Mutating a Minibinder Against Gp11

A proline flanked by two tyrosines marks this site on the target, Gp11, between a short helix and a loop that begins with nonpolar residues. The binder is a 64-residue minibinder with two helices. Nothing here has been tested at the bench: the structures and all effects on binding are a model's predictions.

Target sequence: MTEADLYPHLAHLAGGQVYPYVAPLLDGRPSVALPWVVFSLISSVSADVMGGQAESSVSVQIDVYAGTVTQARQIRQDAREAIMLLAPGSVSEMQDYIPENRCYRATLEFQVTV

Starting binder: SRNLSPSQRREIKRLKKNLKKSQKALRRLQASEDKDSPAYKKLERIYKMAIRGLKERLREIRNQ

Here is the predicted structure of the unmutated complex.
């Protein structure tokens, strides 16, 4: 699974402000208004190949940035629903406040076996 | 000035990590055969903008 496989599932979130790895920057700061979504392919782990068969697991992290924790959590829930077709495993969620950006973050992390 | 604060060093490390990941993702995208799809065009533009912005931010920190 690649970024191009994941992006179409998420592209509608946050009014279309969905970016791999980093939001657009201007003068070192995010150049888009809240809310926005960043997604990352964190790791890829392949099972040992026995007889030519391989199984891979990819860890995905989706970070939702918003002006309130309620909005951040809602968009994260929309993201969770959008990726259900990928049969995600090991789903976890967290939220925190980012003082440097004066915004809330709601994070969704999951694994996809391909 | 060549004396970077601890916070500036952490920012540089984070920016370099994101730059490497974005460059790798762009190379993977450009190696695909479906260059006319709407998803390809959007992602290519996004990666090119991200790479440019990350490089510019790294230059700004070095020039402070």
């Amino acid at each position: 699974m690649t970024e191009a496989d994941l992006y179409p599932h998420l592209a509608h979130l946050a009014g279309g402000q969905v970016y791999p790895y980093v939001a657009p920057l201007l003068d070192g700061r995010p150049s888009v208004a809240l809310p926005w979504v960043v997604f990352s392919l964190i790791s890829s782990v392949s099972a040992d190949v026995m007889g030519g068969q391989a199984e891979s697991s990819v860890s995905v992290q989706i970070d939702v940035y918003a002006g309130t924790v309620t909005q951040a959590r809602q968009i994260r829930q929309d993201a969770r629903e959008a990726i259900m077709l990928l049969a995600p495993g090991s789903v976890s969620e967290m939220q925190d406040y980012i003082p440097e950006n004066r915004c809330y973050r709601a994070t969704l992390e999951f694994q996809v076996t391909v | 000035s060549r004396n970077l604060s601890p916070s500036q060093r952490r920012e540089i490390k984070r920016l370099k990590k994101n730059l490497k990941k974005s460059q790798k993702a762009l190379r993977r995208l450009q190696a695909s055969e479906d260059k006319d799809s709407p998803a390809y065009k959007k992602l290519e533009r996004i990666y090119k903008m991200a790479i440019r912005g990350l490089k510019e931010r790294l230059r700004e920190i070095r020039n402070q």

Each round mutates the parent sequence, meaning the best binder so far, and is judged against it.

Round 1. L43->F, Y47->W and R57->S alter the binder's second helix, where L43 touches target A4 and Y7, Y47 target P20, and R57 target G28. Is this variant worse at binding than the parent sequence?

Prediction: Yes, it is worse. No reliable bound arrangement emerges. Larger rings may crowd the interface, but no single mutation can be blamed.

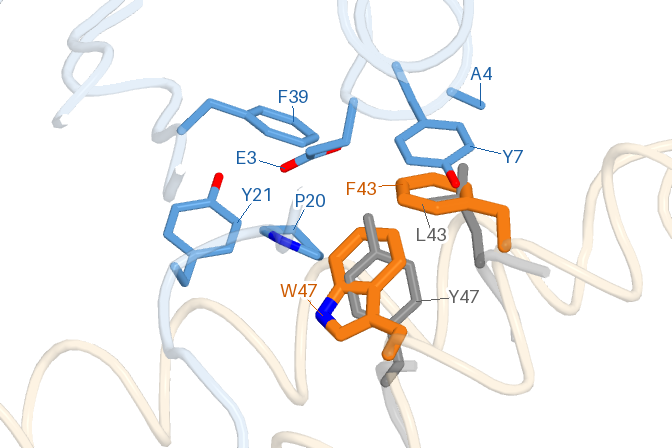
L43->F and Y47->W near target E3, A4, Y7 and P20, with old side chains gray, new ones orange and target residues blue. Each close-up shows one of several predicted models, with close polar atoms joined by dashes; a bond that most other predictions lack is treated as absent in the text.

Round 2. Is L43->A alone, which shortens the leucine lying against target A4 and Y7, likely to hurt the interaction?

Prediction: Yes, it likely hurts badly. The binder cannot be placed with confidence, suggesting that this patch needs leucine's nonpolar bulk.

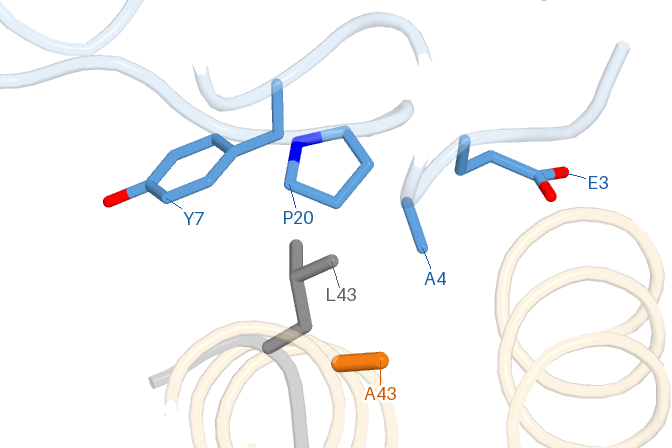
L43->A, laid onto the parent's pose, near target E3, A4, Y7 and P20.

Round 3. Binder S22 grazes target Y21, binder A39 has no steady partner, and binder Y47 rests on target P20. Does a variant with S22->N, A39->D and Y47->F hold on more tightly?

Prediction: Seemingly yes, and all three mutations enter the parent sequence. The binder shifts: its N22 brushes target P20, Y21 and V22, its D39 meets target P8, and its F47 touches target E3 and P20. Losing the hydroxyl may help the ring settle, though the credit cannot be divided.

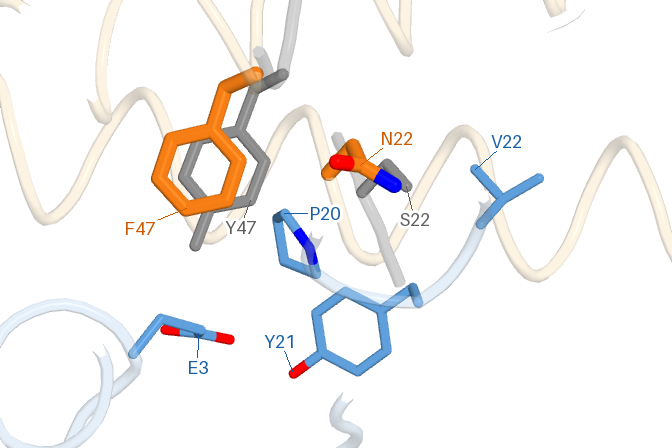
Y47->F and S22->N near target E3, P20, Y21 and V22.

Round 4. K21->H replaces a first-helix lysine lying against target Y21. Does the variant bind worse than its parent?

Prediction: Yes, it is worse. Histidine touches the same tyrosine, so the contacts do not explain the loss.

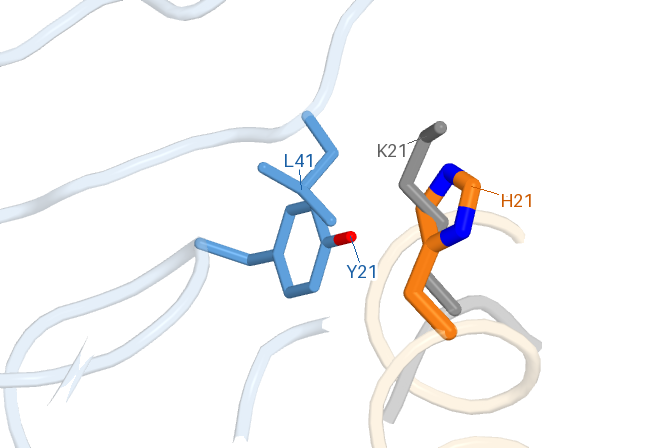
K21->H near target Y21 and L41.

Round 5. Binder L15 skims target L25, binder N18 skims target Y21 and V22, and binder L43 sits against target A4 and Y7. Are L15->Y, N18->R and L43->Q together likely to hurt binding?

Prediction: Yes, they likely do. The tyrosine grazes target L25 and G28, the arginine meets target Y21, and the glutamine keeps leucine's partners, while binder D39 loses target P8. A polar amide may suit leucine's patch poorly, but its effect is not isolated.

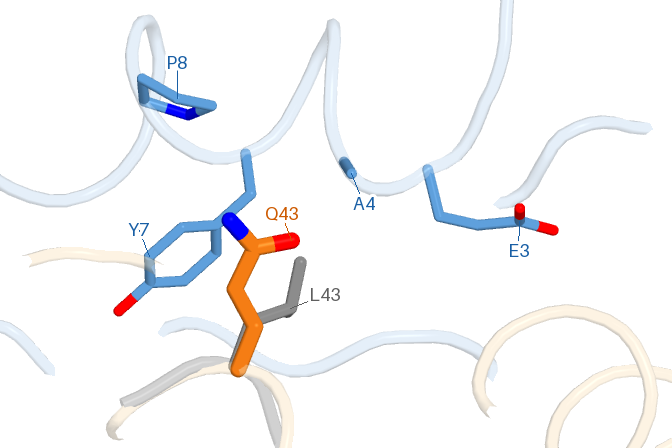
L43->Q near target E3, A4, Y7 and P8.

Round 6. G53->L adds a side chain where the second helix only just reaches target L25. Does the grip tighten?

Prediction: Seemingly not; it loosens. Leucine reaches target P24, but its bulk may disturb how the helix lies against the loop.

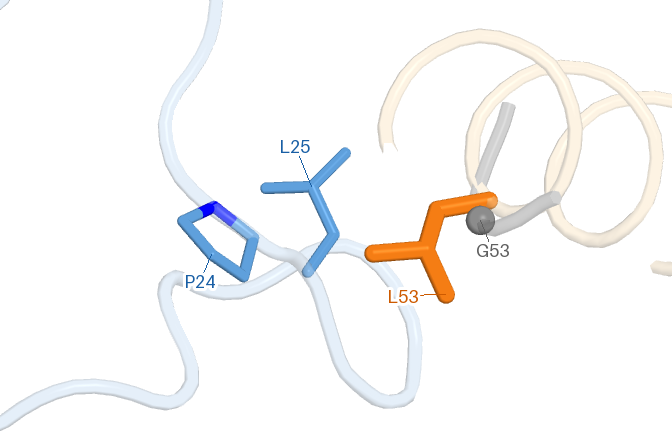
G53->L near target P24 and L25.

Round 7. K21->L, N22->F and E60->H replace the lysine on target Y21, the asparagine brushing target P20 through V22, and a glutamate near the similarly charged target D27. Is this variant worse than the parent?

Prediction: Yes, far worse. With no dependable bound structure, contacts cannot show which mutation is responsible.

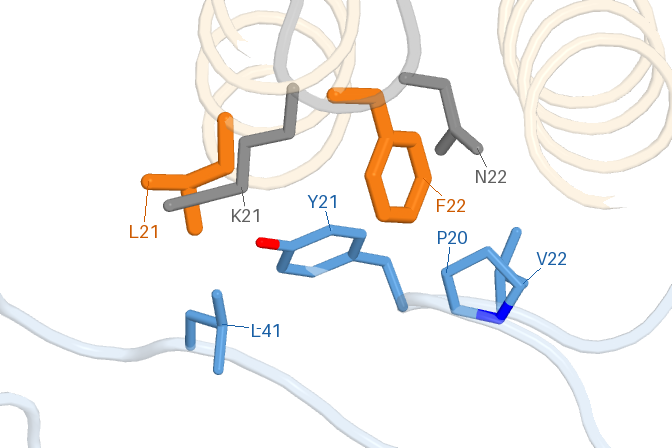
N22->F and K21->L near target P20, Y21, V22 and L41.

Round 8. Would N18->K, replacing a first-helix asparagine in light contact with target Y21 and V22, harm the interaction?

Prediction: No, it probably stays the same, and the parent is kept. The new lysine leans on target Y21 and binder K21 hydrogen-bonds to the backbone of target L41, but binder D39 loses target P8. These changes may cancel.

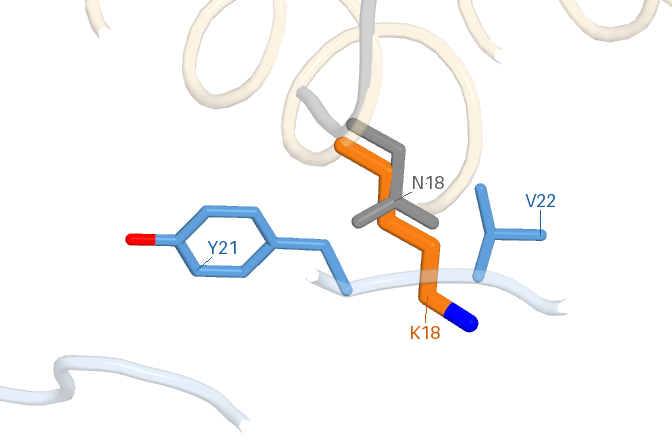
N18->K near target Y21 and V22.

Round 9. N22->F alone puts a ring where asparagine brushes target P20, Y21 and V22. Does this variant hold on more tightly?

Prediction: Seemingly not; its grip loosens sharply. No convincing complex forms, perhaps because the ring has no room. This mutation could by itself account for round 7.

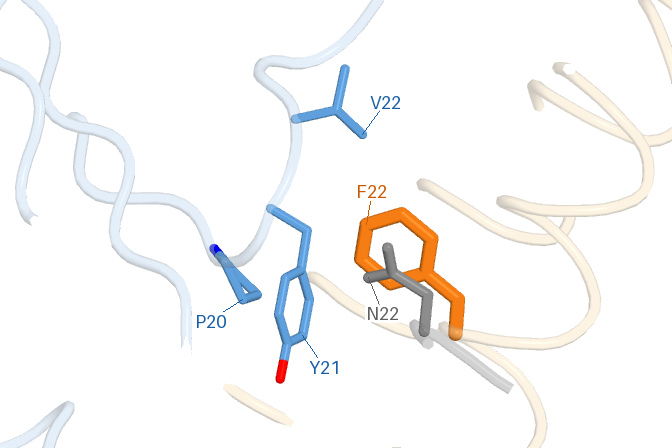
N22->F near target P20, Y21 and V22.

Round 10. A25->G removes a first-helix methyl group that presses on target E3. Is the variant a worse binder than the parent?

Prediction: No, it is far better, and becomes the parent sequence. Glycine hardly touches target E3, while binder L43 gains target E3 and P20 and binder M49 loses target P24. Glycine usually costs helix stability, but here it may let the binder sit closer.

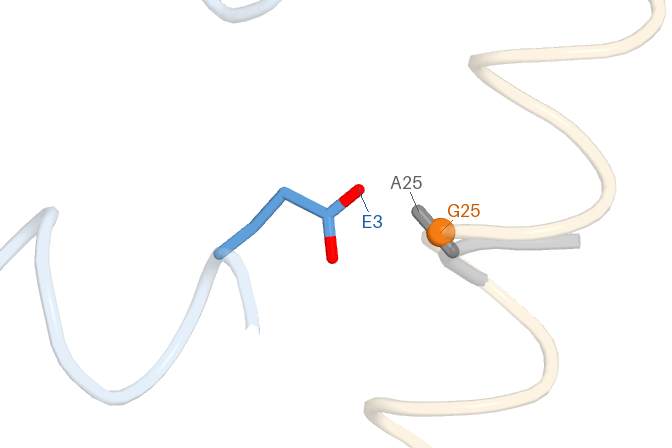
A25->G near target E3.

Round 11. Is E33->P, at a binder loop position with no lasting target contact, likely to hurt binding?

Prediction: No, binding probably stays the same, and the parent stands. Proline makes no steady contact either, which may be why it matters little.

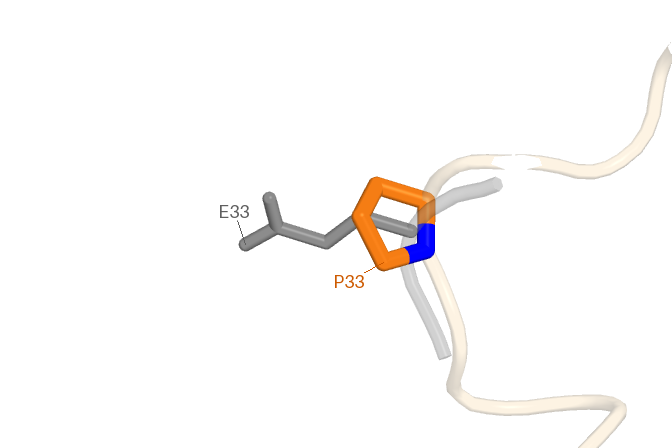
E33->P, with no target residue close enough to draw.

Round 12. K21->Y swaps the lysine on target Y21 for a tyrosine. Does the binder hold on more firmly?

Prediction: Seemingly not; its grip stays similar, so lysine remains. The two tyrosines touch, binder R57 gains target D27, and binder I46 loses target Y19. Why tyrosine is tolerated when histidine is not remains unclear.

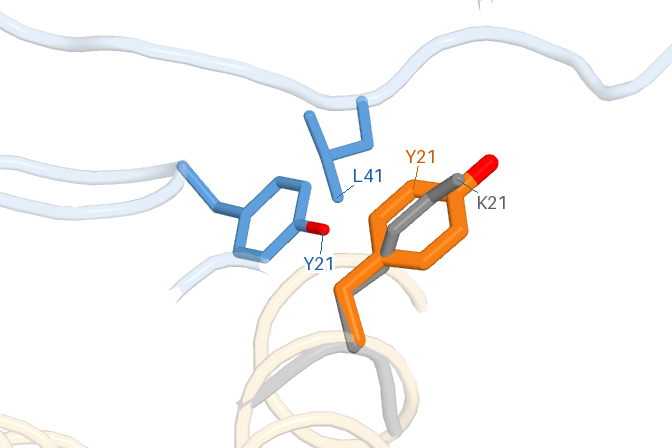
Binder K21->Y near target Y21 and L41.

Round 13. F47->W enlarges the ring resting on target E3 and P20. Is this variant worse at binding than its parent?

Prediction: Yes, much worse. Tryptophan keeps both partners, while binder N22 settles against target Y21 and binder N18 loses target V22. The double ring may nudge the binder out of its fit.

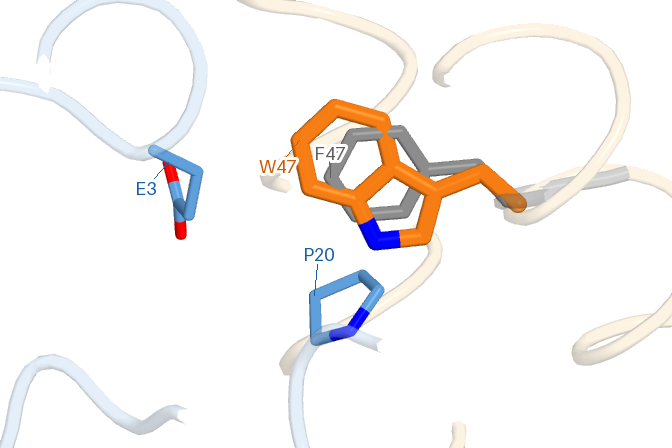
F47->W near target E3 and P20.

Round 14. Is N22->I, replacing the amide that skims target P20 through V22, likely to hurt the interaction?

Prediction: Yes, it likely hurts severely. Isoleucine lies against target Y21, and binder N18 again loses target V22. Together with the phenylalanine result, this suggests that the position needs a compact, polar side chain.

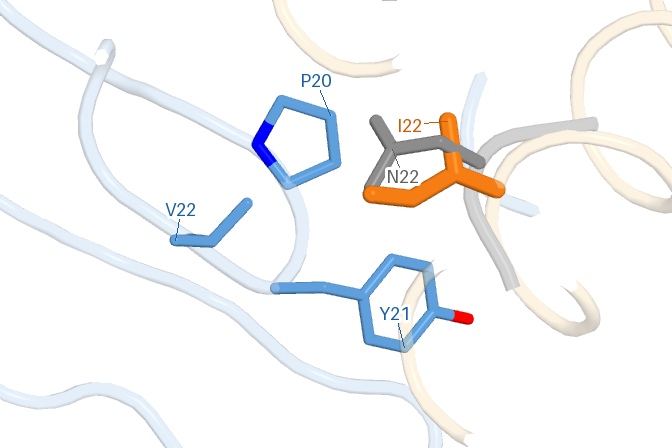
N22->I near target P20, Y21 and V22.

Round 15. R28->E reverses the charge of a first-helix residue that touches target T2 and forms a salt bridge with target E3. Does the variant grip more tightly?

Prediction: Seemingly not; its grip stays similar, and arginine is retained. Glutamate now faces the negative charge of target E3, while binder M49 regains target P24. The bridge may be worth little, as is common when water screens charges.

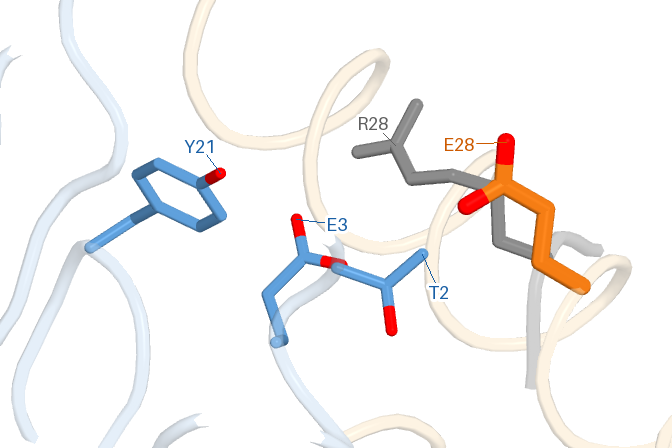
R28->E near target T2, E3 and Y21.

Round 16. E60->K replaces the glutamate near negatively charged target D27. Is the variant worse than the parent?

Prediction: No, it is equivalent, and is not carried forward. Lysine forms a salt bridge with target D27, so charge pairing seems to count for little here too.

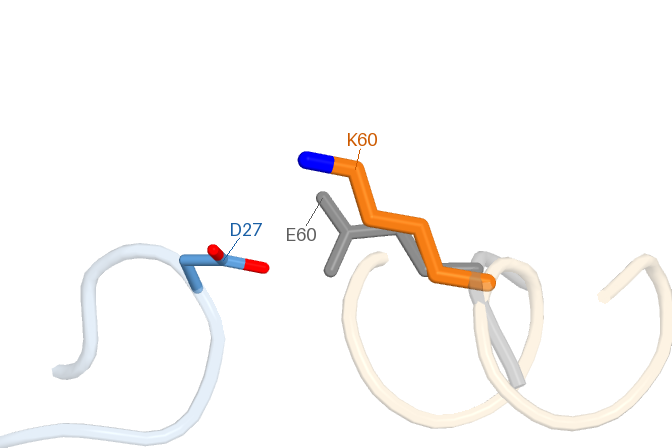
E60->K near target D27.

Round 17. Would A50->L, enlarging a second-helix alanine that has no steady target contact, hurt the interaction?

Prediction: No, it should actually help, and the mutation is kept. Leucine spans target P20 and P24, binder N22 hydrogen-bonds to the backbone of target P20, and binder M49 regains target P24. Binder L43 and I46 lose target P20 and Y19, respectively. Filling a nonpolar gap between the prolines plausibly outweighs those losses.

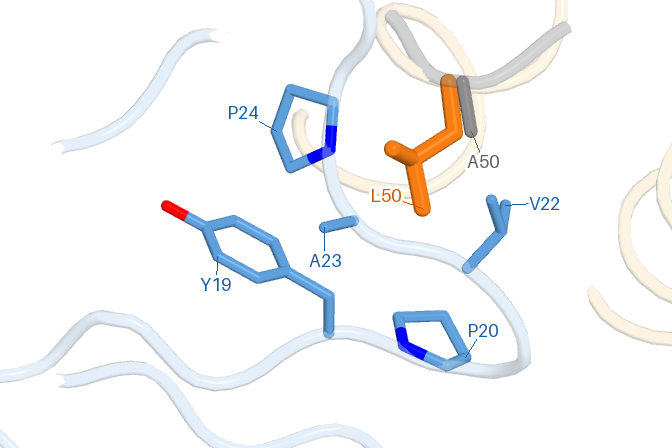
A50->L near target Y19, P20, V22, A23 and P24.

The best design overall carries S22->N, A25->G, A39->D, Y47->F and A50->L. Its interface is modelled with confidence, and it is predicted to bind far better than the start.

Final binder: SRNLSPSQRREIKRLKKNLKKNQKGLRRLQASEDKDSPDYKKLERIFKMLIRGLKERLREIRNQ

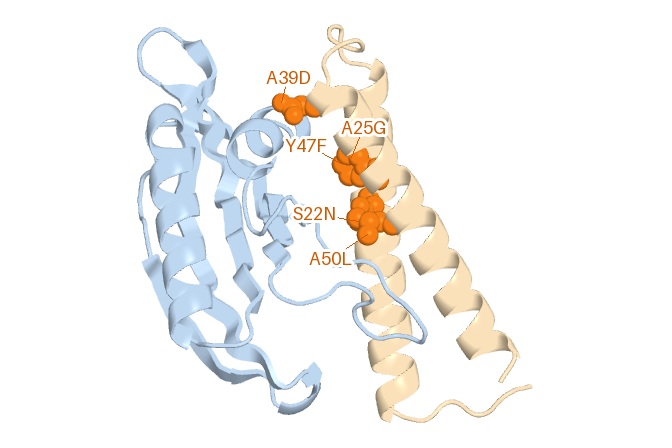
The final complex, with the target pale blue, the binder pale orange and side chains that differ from the start as orange spheres.

Against Gp11, the predictions favor a nonpolar second-helix face, made of binder L43, I46, F47, M49, L50 and L54, covering target Y7, P20, V22 and P24. Size matters: they favor leucine at binder positions 43 and 50, and phenylalanine over tryptophan at 47. On the first helix, they favor glycine at 25, a compact polar residue such as asparagine at 22, and lysine or tyrosine over histidine at 21. They disfavor alanine at 43, leucine at 53 and bulky nonpolar groups at 22. Charge pairing with target E3 or D27 makes little difference to predicted binding, which appears to depend more on a close fit around target P20.